The target is proteasome subunit alpha type-4-like from Diaphorina citri, or possibly one domain of it.

Target sequence: MASRLTLKEAQALAIKVLSKILDMTKLTPDKVELATLTRENGKTYTRILSAKQVEQLIADHEKAEALEKEKEKQAKAASTSSS

Starting minibinder: SSEKERKVAEEARRILAEYMAEGKFREFLRRFKREAEEELPDEPELPFLGAVLYLPGGGLFPIVFSSEEEDPAELEEEIVREGRRVVRERRRRQ

Predicted complex (target, then binder):
Amino acid sequence: MASRLTLKEAQALAIKVLSKILDMTKLTPDKVELATLTRENGKTYTRILSAKQVEQLIADHEKAEALEKEKEKQAKAASTSSS
Amino acid sequence: SSEKERKVAEEARRILAEYMAEGKFREFLRRFKREAEEELPDEPELPFLGAVLYLPGGGLFPIVFSSEEEDPAELEEEIVREGRRVVRERRRRQ
Repeated sequence: MASRLTLKEAQALAIKVLSKILDMTKLTPDKVELATLTRENGKTYTRILSAKQVEQLIADHEKAEALEKEKEKQAKAASTSSS
Repeated sequence: SSEKERKVAEEARRILAEYMAEGKFREFLRRFKREAEEELPDEPELPFLGAVLYLPGGGLFPIVFSSEEEDPAELEEEIVREGRRVVRERRRRQ
């Protein structure tokens, strides 16, 4: 509700950004290290994401990217026919 | 407090590149944890994310996000632009 990113949103954004930087090269889990810093019950923790967790984030990104491209294709078709 | 979080993230982003150039990710995390504890002692939740991309042809590209990003889309654009610049520059030095 606030403008605050959740941890999951930040992880997704990180993967999206890194994928765009690589341009034509596919992002794979072995090219990325992710870590989080969180606070729970007054204690601060660092965690490094596993390769499996990174793999899942990349898969989720690929699904979201495919969906977004489909939406752009439909929006472009609608825009072209209106003007 | 969001201004302090943003400043902590910006400082961390600058330092991460130096630490990772020497393979010191865990040392970076220890420093990052210490600085967040000193600068943001009263924040009840403190999600920061640090990431490192290993570039084709060698080298690293670091990023740091904080939970208090006011404009995530603008942040994304800035980081992508900088990352693509770094990739391009490393190719020239090959």

All structures and binding outcomes here are computational estimates, and none has been measured.

Round 1 tries F65M on the binder's second strand, where Phe65 rests against Leu13 and Ala14 of a target helix. Relative to the parent sequence, meaning the best design so far, the swap makes the predicted interaction neither stronger nor weaker. Met65 keeps both partners and also reaches target Ala10, so a flexible hydrophobic chain seems able to stand in for the ring. The starting design remains the parent.

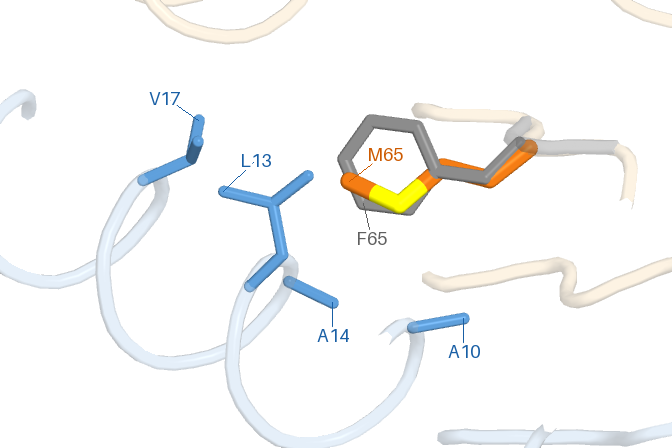
F65M beside target Ala10, Leu13, Ala14 and Val17, with the old side chain in gray, the new one in orange and target residues in blue. Only one of the repeated predictions is pictured each time, with dashes for its possible hydrogen bonds; the discussion ignores those that don't recur across predictions.

Round 2 pairs P41E and E45G in a binder loop. Pro41 only grazes target Arg39, while Glu45 makes a backbone hydrogen bond to target Arg4. In this variant, predicted recognition of the target about equals the parent's. Glu41 gains a backbone hydrogen bond to target Arg39, and Gly45 gives up the one to Arg4. The changes may offset each other, or both may matter little. Neither is kept.

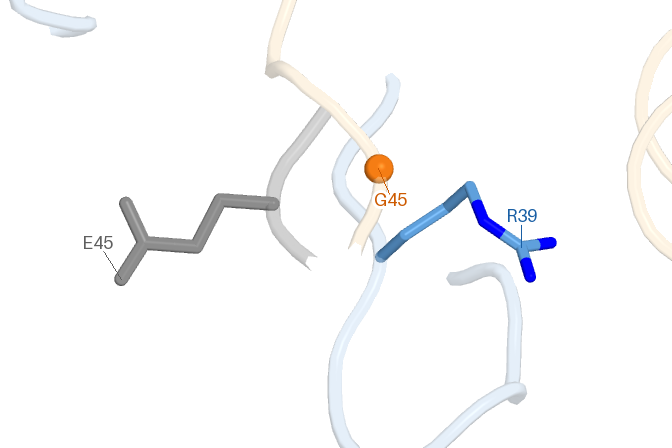
E45G, shown with target Arg39.

Round 3 makes V80T in the binder's third helix, where Val80 lies against target Val17 and Lys20. With this swap, the binder is expected to hold the target much as before. Thr80, similar in shape but more polar, stays with Lys20 and lets go of Val17, which suggests that this hydrophobic contact is dispensable. The parent sequence is unchanged.

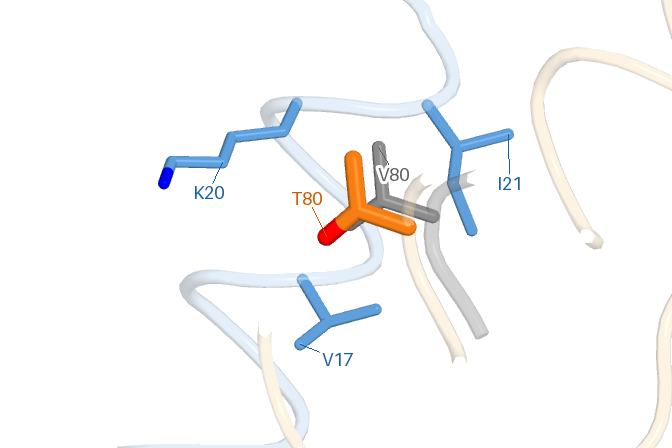
V80T near target Val17, Lys20 and Ile21.

Round 4 combines F32Q and E76N. In the binder's second helix, Phe32 covers target Leu37. In its third, Glu76 lies along target Leu13, Lys16 and Val17 and forms salt bridges with Lys16 and Lys20. The prediction classes the pair as strongly affinity-reducing, and it is dropped. The variant cannot be placed reliably on the target, so its contacts are unknown. Losing either the hydrophobic ring or the complementary charge could be responsible.

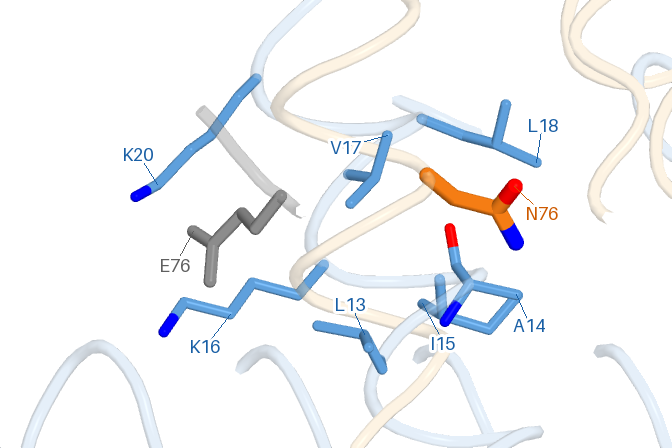
E76N, laid onto the parent's pose, with the target's Leu13 to Leu18 stretch and Lys20.

Round 5 brings G50I and S66P. Gly50, on the binder's first strand, shares a backbone hydrogen bond with target Ala35, and Ser66, on the second, just brushes target Leu5. Compared with the parent sequence, these swaps make the modelled interaction much stronger. Ile50 preserves the backbone bond and lays a side chain against target Ala35 and Thr36, while Pro66 has no lasting contact. Elsewhere, binder Glu69 gains a backbone bond with target Ser3, and binder Arg84 a salt bridge with target Asp23.

Isoleucine favors strands and may fill space that glycine leaves empty, but proline could also help by shaping the nearby loop, so the credit cannot be divided. Both enter the new parent sequence.

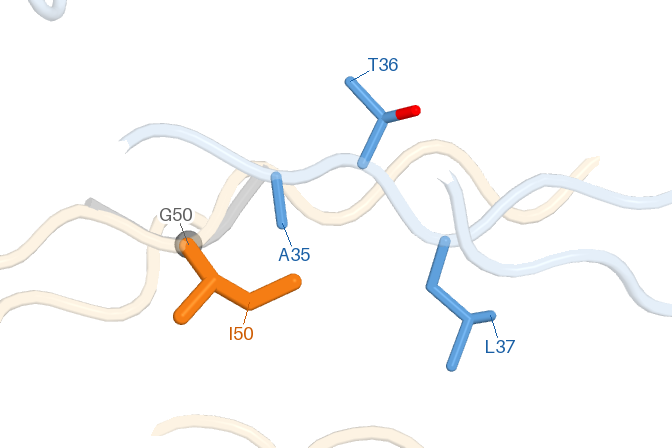
G50I alongside target Ala35, Thr36 and Leu37.

Round 6 tests F25I in the binder's second helix, where Phe25 spans target Glu33, Ala35 and Ile48. Computed recognition is poorer than in the parent sequence. Ile25 only skims those same residues, probably because a shorter, branched side chain cannot cover the target's strands as a broad ring does. Phe25 stays.

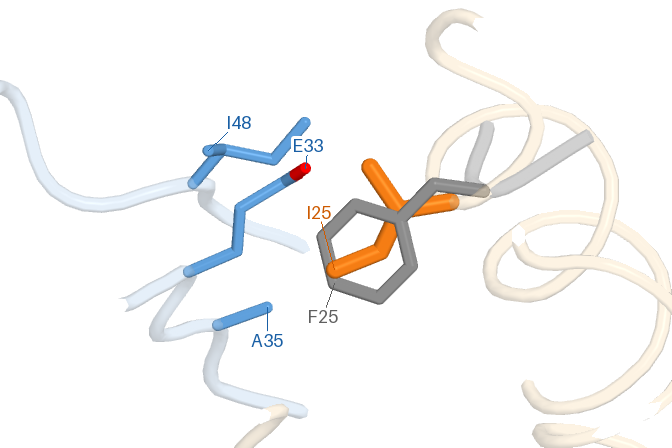
F25I with target Glu33, Ala35 and Ile48.

Round 7 turns to L46V on the binder's first strand, where Leu46 leans on target Leu37 and Arg39. The prediction is that the binder may well grip just as before. Val46 makes only faint contact with those residues and their surroundings, so leucine's extra reach appears to add little. The swap is not carried forward.

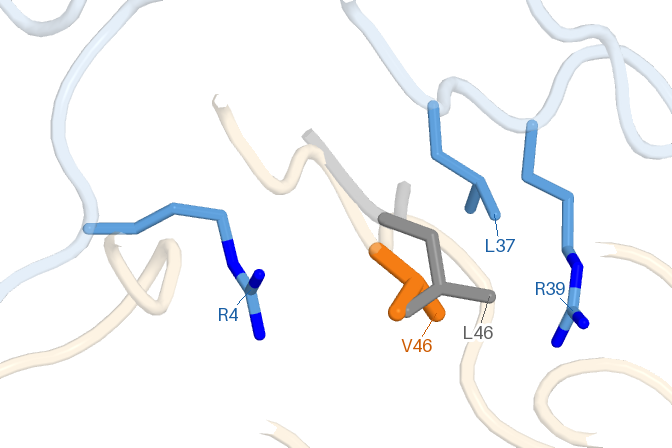
L46V near target Arg4, Leu37 and Arg39.

Round 8 introduces K33L in the binder's second helix, where Lys33 lies across target Thr44 and Thr46. This mutant is computed to be affinity-reducing. Leu33 keeps Thr46 but exchanges Thr44 for target Leu37. Meanwhile, binder Ala36 loses Leu37 and binder Phe25 loses target Ile48. Leucine may unsettle the way the helix sits, at a cost that new salt bridges elsewhere do not repay. Lys33 is retained.

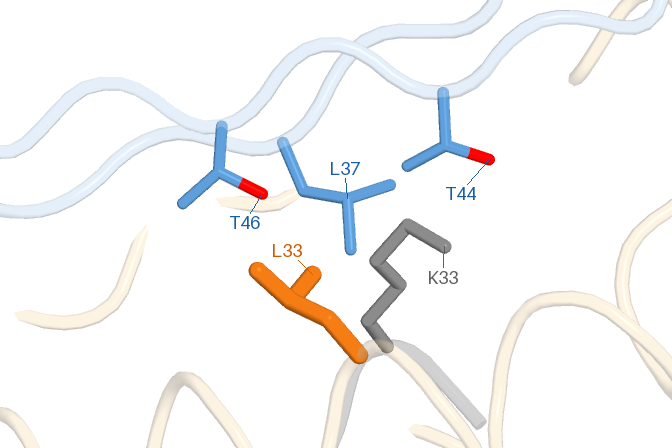
K33L beside target Leu37, Thr44 and Thr46.

Round 9 puts I50R and L53N into the binder's first strand. Ile50 contacts target Ala35 and Thr36, and Leu53 nestles among target Leu18, Ile21, Leu22 and Lys31. Relative to the parent sequence, the swaps make the predicted interaction far weaker. No trustworthy arrangement of the complex emerges. Burying a charge or a polar amide in largely nonpolar surroundings is probably costly, though either swap could be the main cause. Both are discarded.

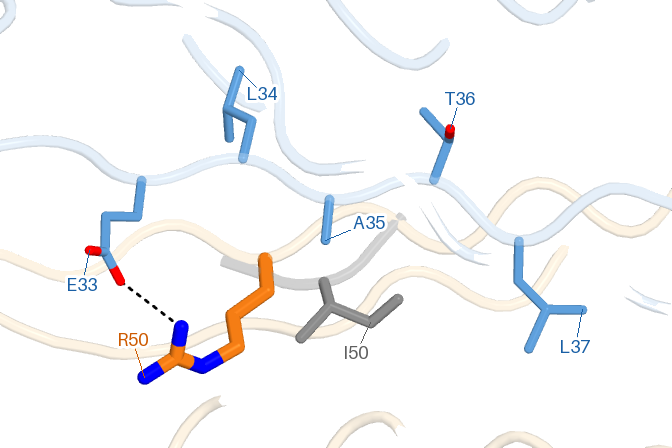
I50R with the target strand from Glu33 to Leu37.

Round 10 tries A51I on the same binder strand, where Ala51 has only slight contact with target Leu18, Glu33 and Leu34. In this variant, modelled recognition falls below the parent's. Ile51 does engage target Ala14, Leu18 and Leu34, but binder Leu29 loses target Thr46, and the loop bonds around target Arg39 rearrange. The added bulk may shift an already snug fit, so alanine stays.

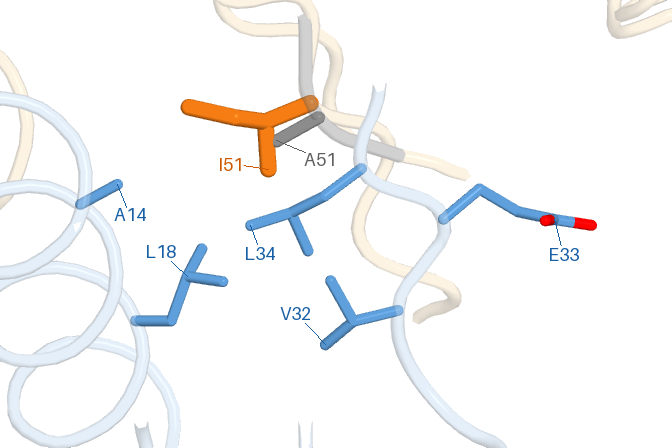
A51I among target Ala14, Leu18, Val32, Glu33 and Leu34.

Round 11 joins R26L and V80A, in the binder's second and third helices. Arg26 touches target Ile48, and Val80 meets target Val17 and Lys20. With both swaps, the binder is predicted to bind about as avidly as before. Leu26 hardly reaches Ile48, and Ala80 retains only Lys20. As with threonine earlier, position 80 seems able to do without target Val17. The parent sequence stands.

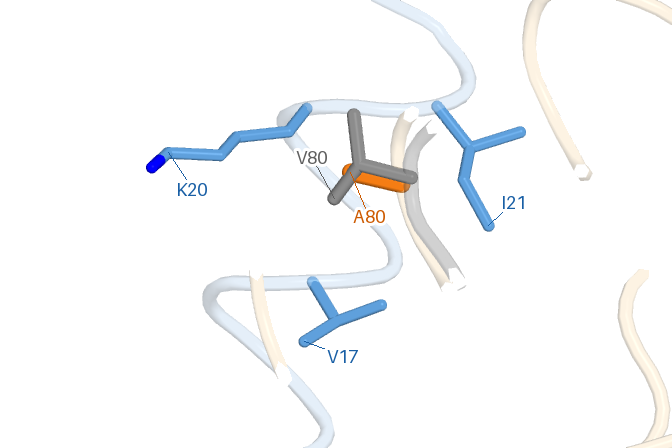
V80A near target Val17, Lys20 and Ile21.

Round 12 makes L29R in the binder's second helix, where Leu29 sits over target Ala35, Thr46 and Ile48. The computed verdict is sharply affinity-reducing. Arg29 keeps these partners and even adds a hydrogen bond to Thr46, but binder Ala36, Leu49 and Ile50 lose touch with target Leu37, Ala14 and Thr36, respectively. That bond probably cannot pay for a large charged group in a mostly hydrophobic patch. Leu29 is kept.

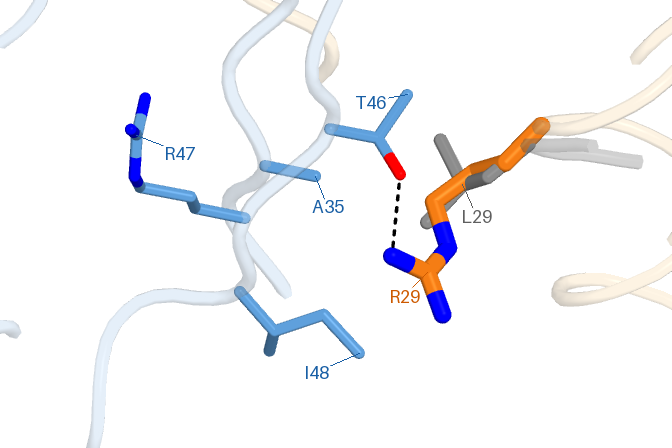
L29R with target Ala35, Thr46, Arg47 and Ile48.

Round 13 tests P47I on the binder's first strand, where Pro47 lightly brushes target Leu5, Leu7, Leu37 and Thr38. Against the parent sequence, the swap makes the predicted interaction stronger. Ile47 settles against target Thr6 and Leu7, and its binder neighbor Leu46 gains a backbone hydrogen bond with target Arg39. Replacing proline plausibly lets the strand pair more fully while adding hydrophobic contact. This variant becomes the parent.

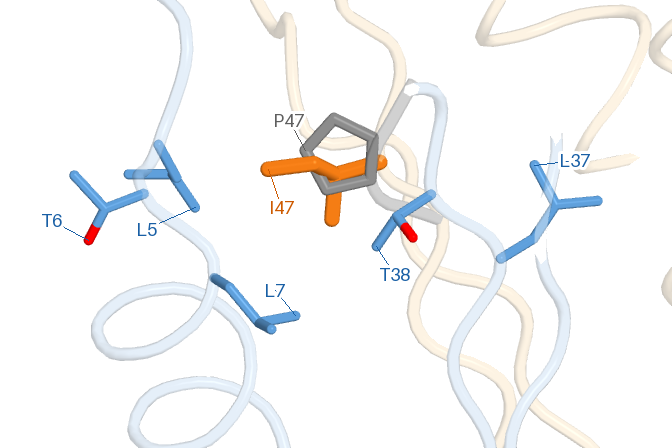
P47I beside target Leu5, Thr6, Leu7, Leu37 and Thr38.

Round 14 places E69I in the loop after the binder's second strand, where Glu69 bonds to target Ser3, backbone to backbone. In the E69I variant, predicted recognition improves over the parent sequence. Ile69 holds on to that bond and adds contact with target Leu5. A backbone bond has no need of glutamate's charge, and a hydrophobic side chain likely makes a better neighbor for leucine. The swap is carried forward.

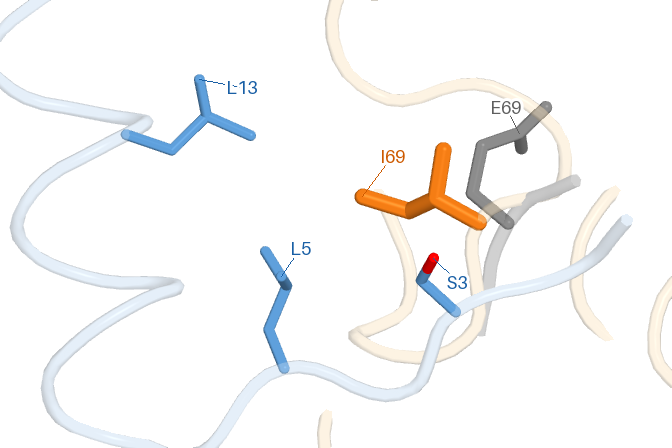
E69I with target Ser3, Leu5 and Leu13.

Round 15 combines F61L on the binder's second strand with E68K in the following loop. Phe61 touches target Ile21, and Glu68 forms a salt bridge with target Arg4. The binder is expected to hold on about as well as before. Leu61 still meets Ile21, while Lys68 lies against target Ala2 and Arg4, putting like charges close together. Water may screen that repulsion, although the contacts do not explain the tolerance. Neither swap is adopted.

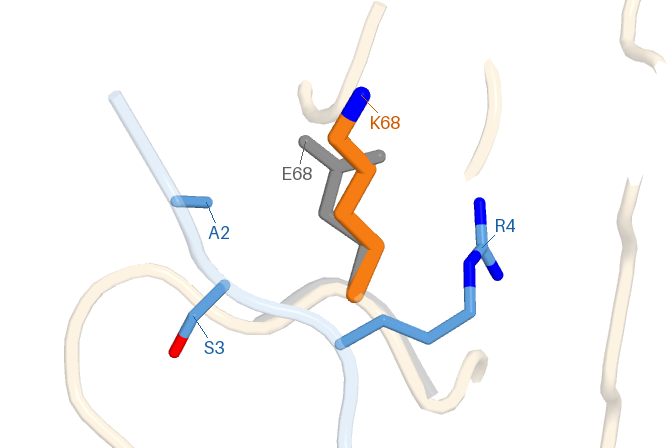
E68K near target Ala2, Ser3 and Arg4.

Round 16 tries I63V on the binder's second strand, where Ile63 contacts target Leu18. The mutant is classed as affinity-neutral in the prediction. The shorter Val63 scarcely reaches Leu18, suggesting that this contact contributes little by itself. The parent sequence keeps isoleucine.

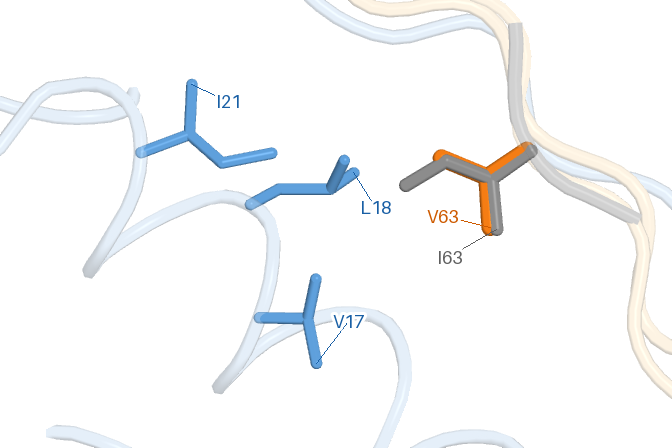
I63V beside target Val17, Leu18 and Ile21.

Round 17 makes R84Q in the binder's third helix. Arg84 hydrogen-bonds to the backbone of target Lys20, rests on target Ile21 and forms a salt bridge with target Asp23. Relative to the parent sequence, the computed interaction is essentially no stronger or weaker. Gln84 preserves everything except the salt bridge, so that charge pair looks optional. The swap is set aside.

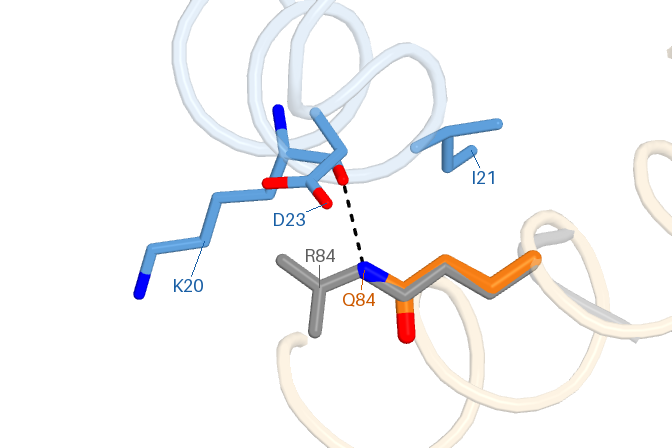
R84Q with target Lys20, Ile21 and Asp23.

Round 18 puts D42F in the loop before the binder's first strand, where Asp42 has only glancing contact with target Arg39. Modelled recognition is on a par with the parent's. Phe42 engages Arg39 no more closely, presumably because this position offers the ring little surface to cover. Asp42 remains.

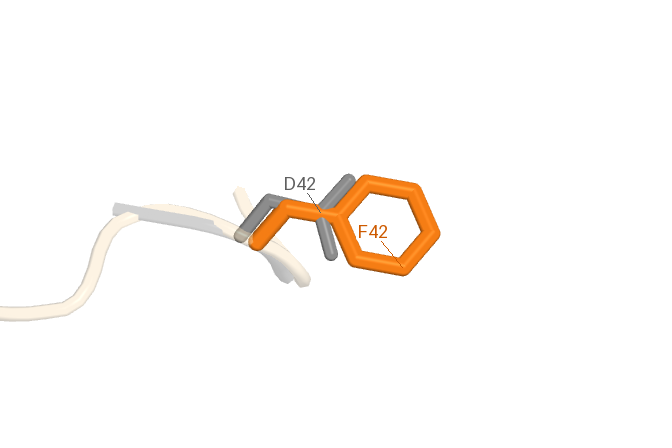
D42F, with no target residue close enough to be drawn.

Round 19 pairs F32I in the binder's second helix with F61L on its second strand. Phe32 lies against target Leu37, and Phe61 against target Ile21. With these swaps, the binder is predicted to bind less avidly. Leu61 maintains its contact, but Ile32 nearly loses Leu37, and binder Leu49, Ile50 and Ile63 also shed contacts. Since F61L is tolerated alongside E68K, suspicion falls on F32I, though neither is tested alone. The pair is dropped.

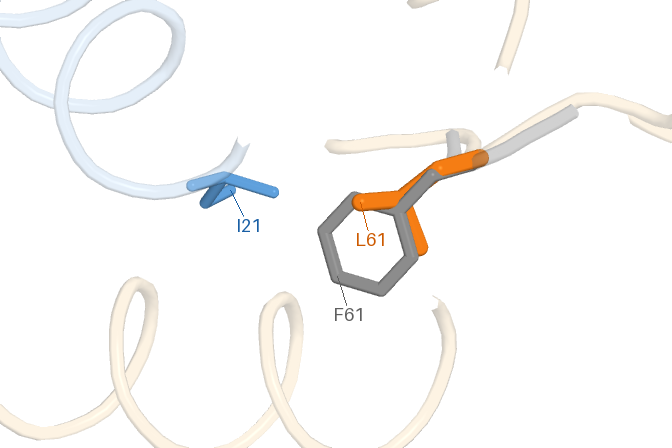
F61L beside target Ile21.

The best design overall comes from round 14. It carries P47I, G50I, S66P and E69I, and is predicted to bind far better than the starting design, with a confidently modelled interface.

Final sequence: SSEKERKVAEEARRILAEYMAEGKFREFLRRFKREAEEELPDEPELIFLIAVLYLPGGGLFPIVFPSEIEDPAELEEEIVREGRRVVRERRRRQ

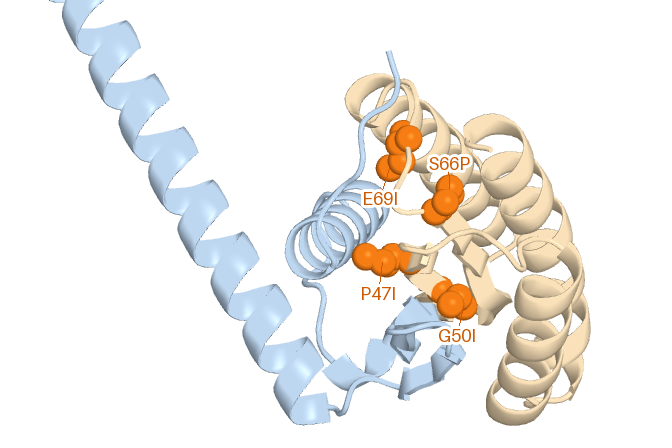
The whole final complex, with the target in pale blue, the binder in pale orange and side chains that differ from the start as orange spheres.

For this target, the predictions favor a binder strand, positions 46 to 54, whose backbone pairs with the target from Lys31 to Arg39 and whose side chains are mostly hydrophobic. Isoleucine suits spots with room to fill: binder position 47 beside target Leu7, loop position 69 beside target Leu5 and, introduced together with Pro66, position 50 over target Ala35 and Thr36. Binder position 51 does better as a small alanine.

On the binder's second helix, the predictions prefer an aromatic ring at 25, leucine at 29 and lysine at 33, all lying over the target's strands. Evidence from paired swaps also argues for keeping binder Phe32 on target Leu37, binder Leu53 against the target's hydrophobic helix face and binder Glu76 near target Lys16 and Lys20. Binder positions 41, 42, 45, 46, 61, 63, 65, 68, 80 and 84 look more forgiving, though the swaps tried there bring no clear gain.

The changes to avoid are charged or polar side chains in the hydrophobic center, smaller replacements for the rings on the binder's second helix, and extra bulk where the fit already seems close. A side chain that gains contacts of its own can still lower predicted affinity, so it pays to check what its neighbors lose.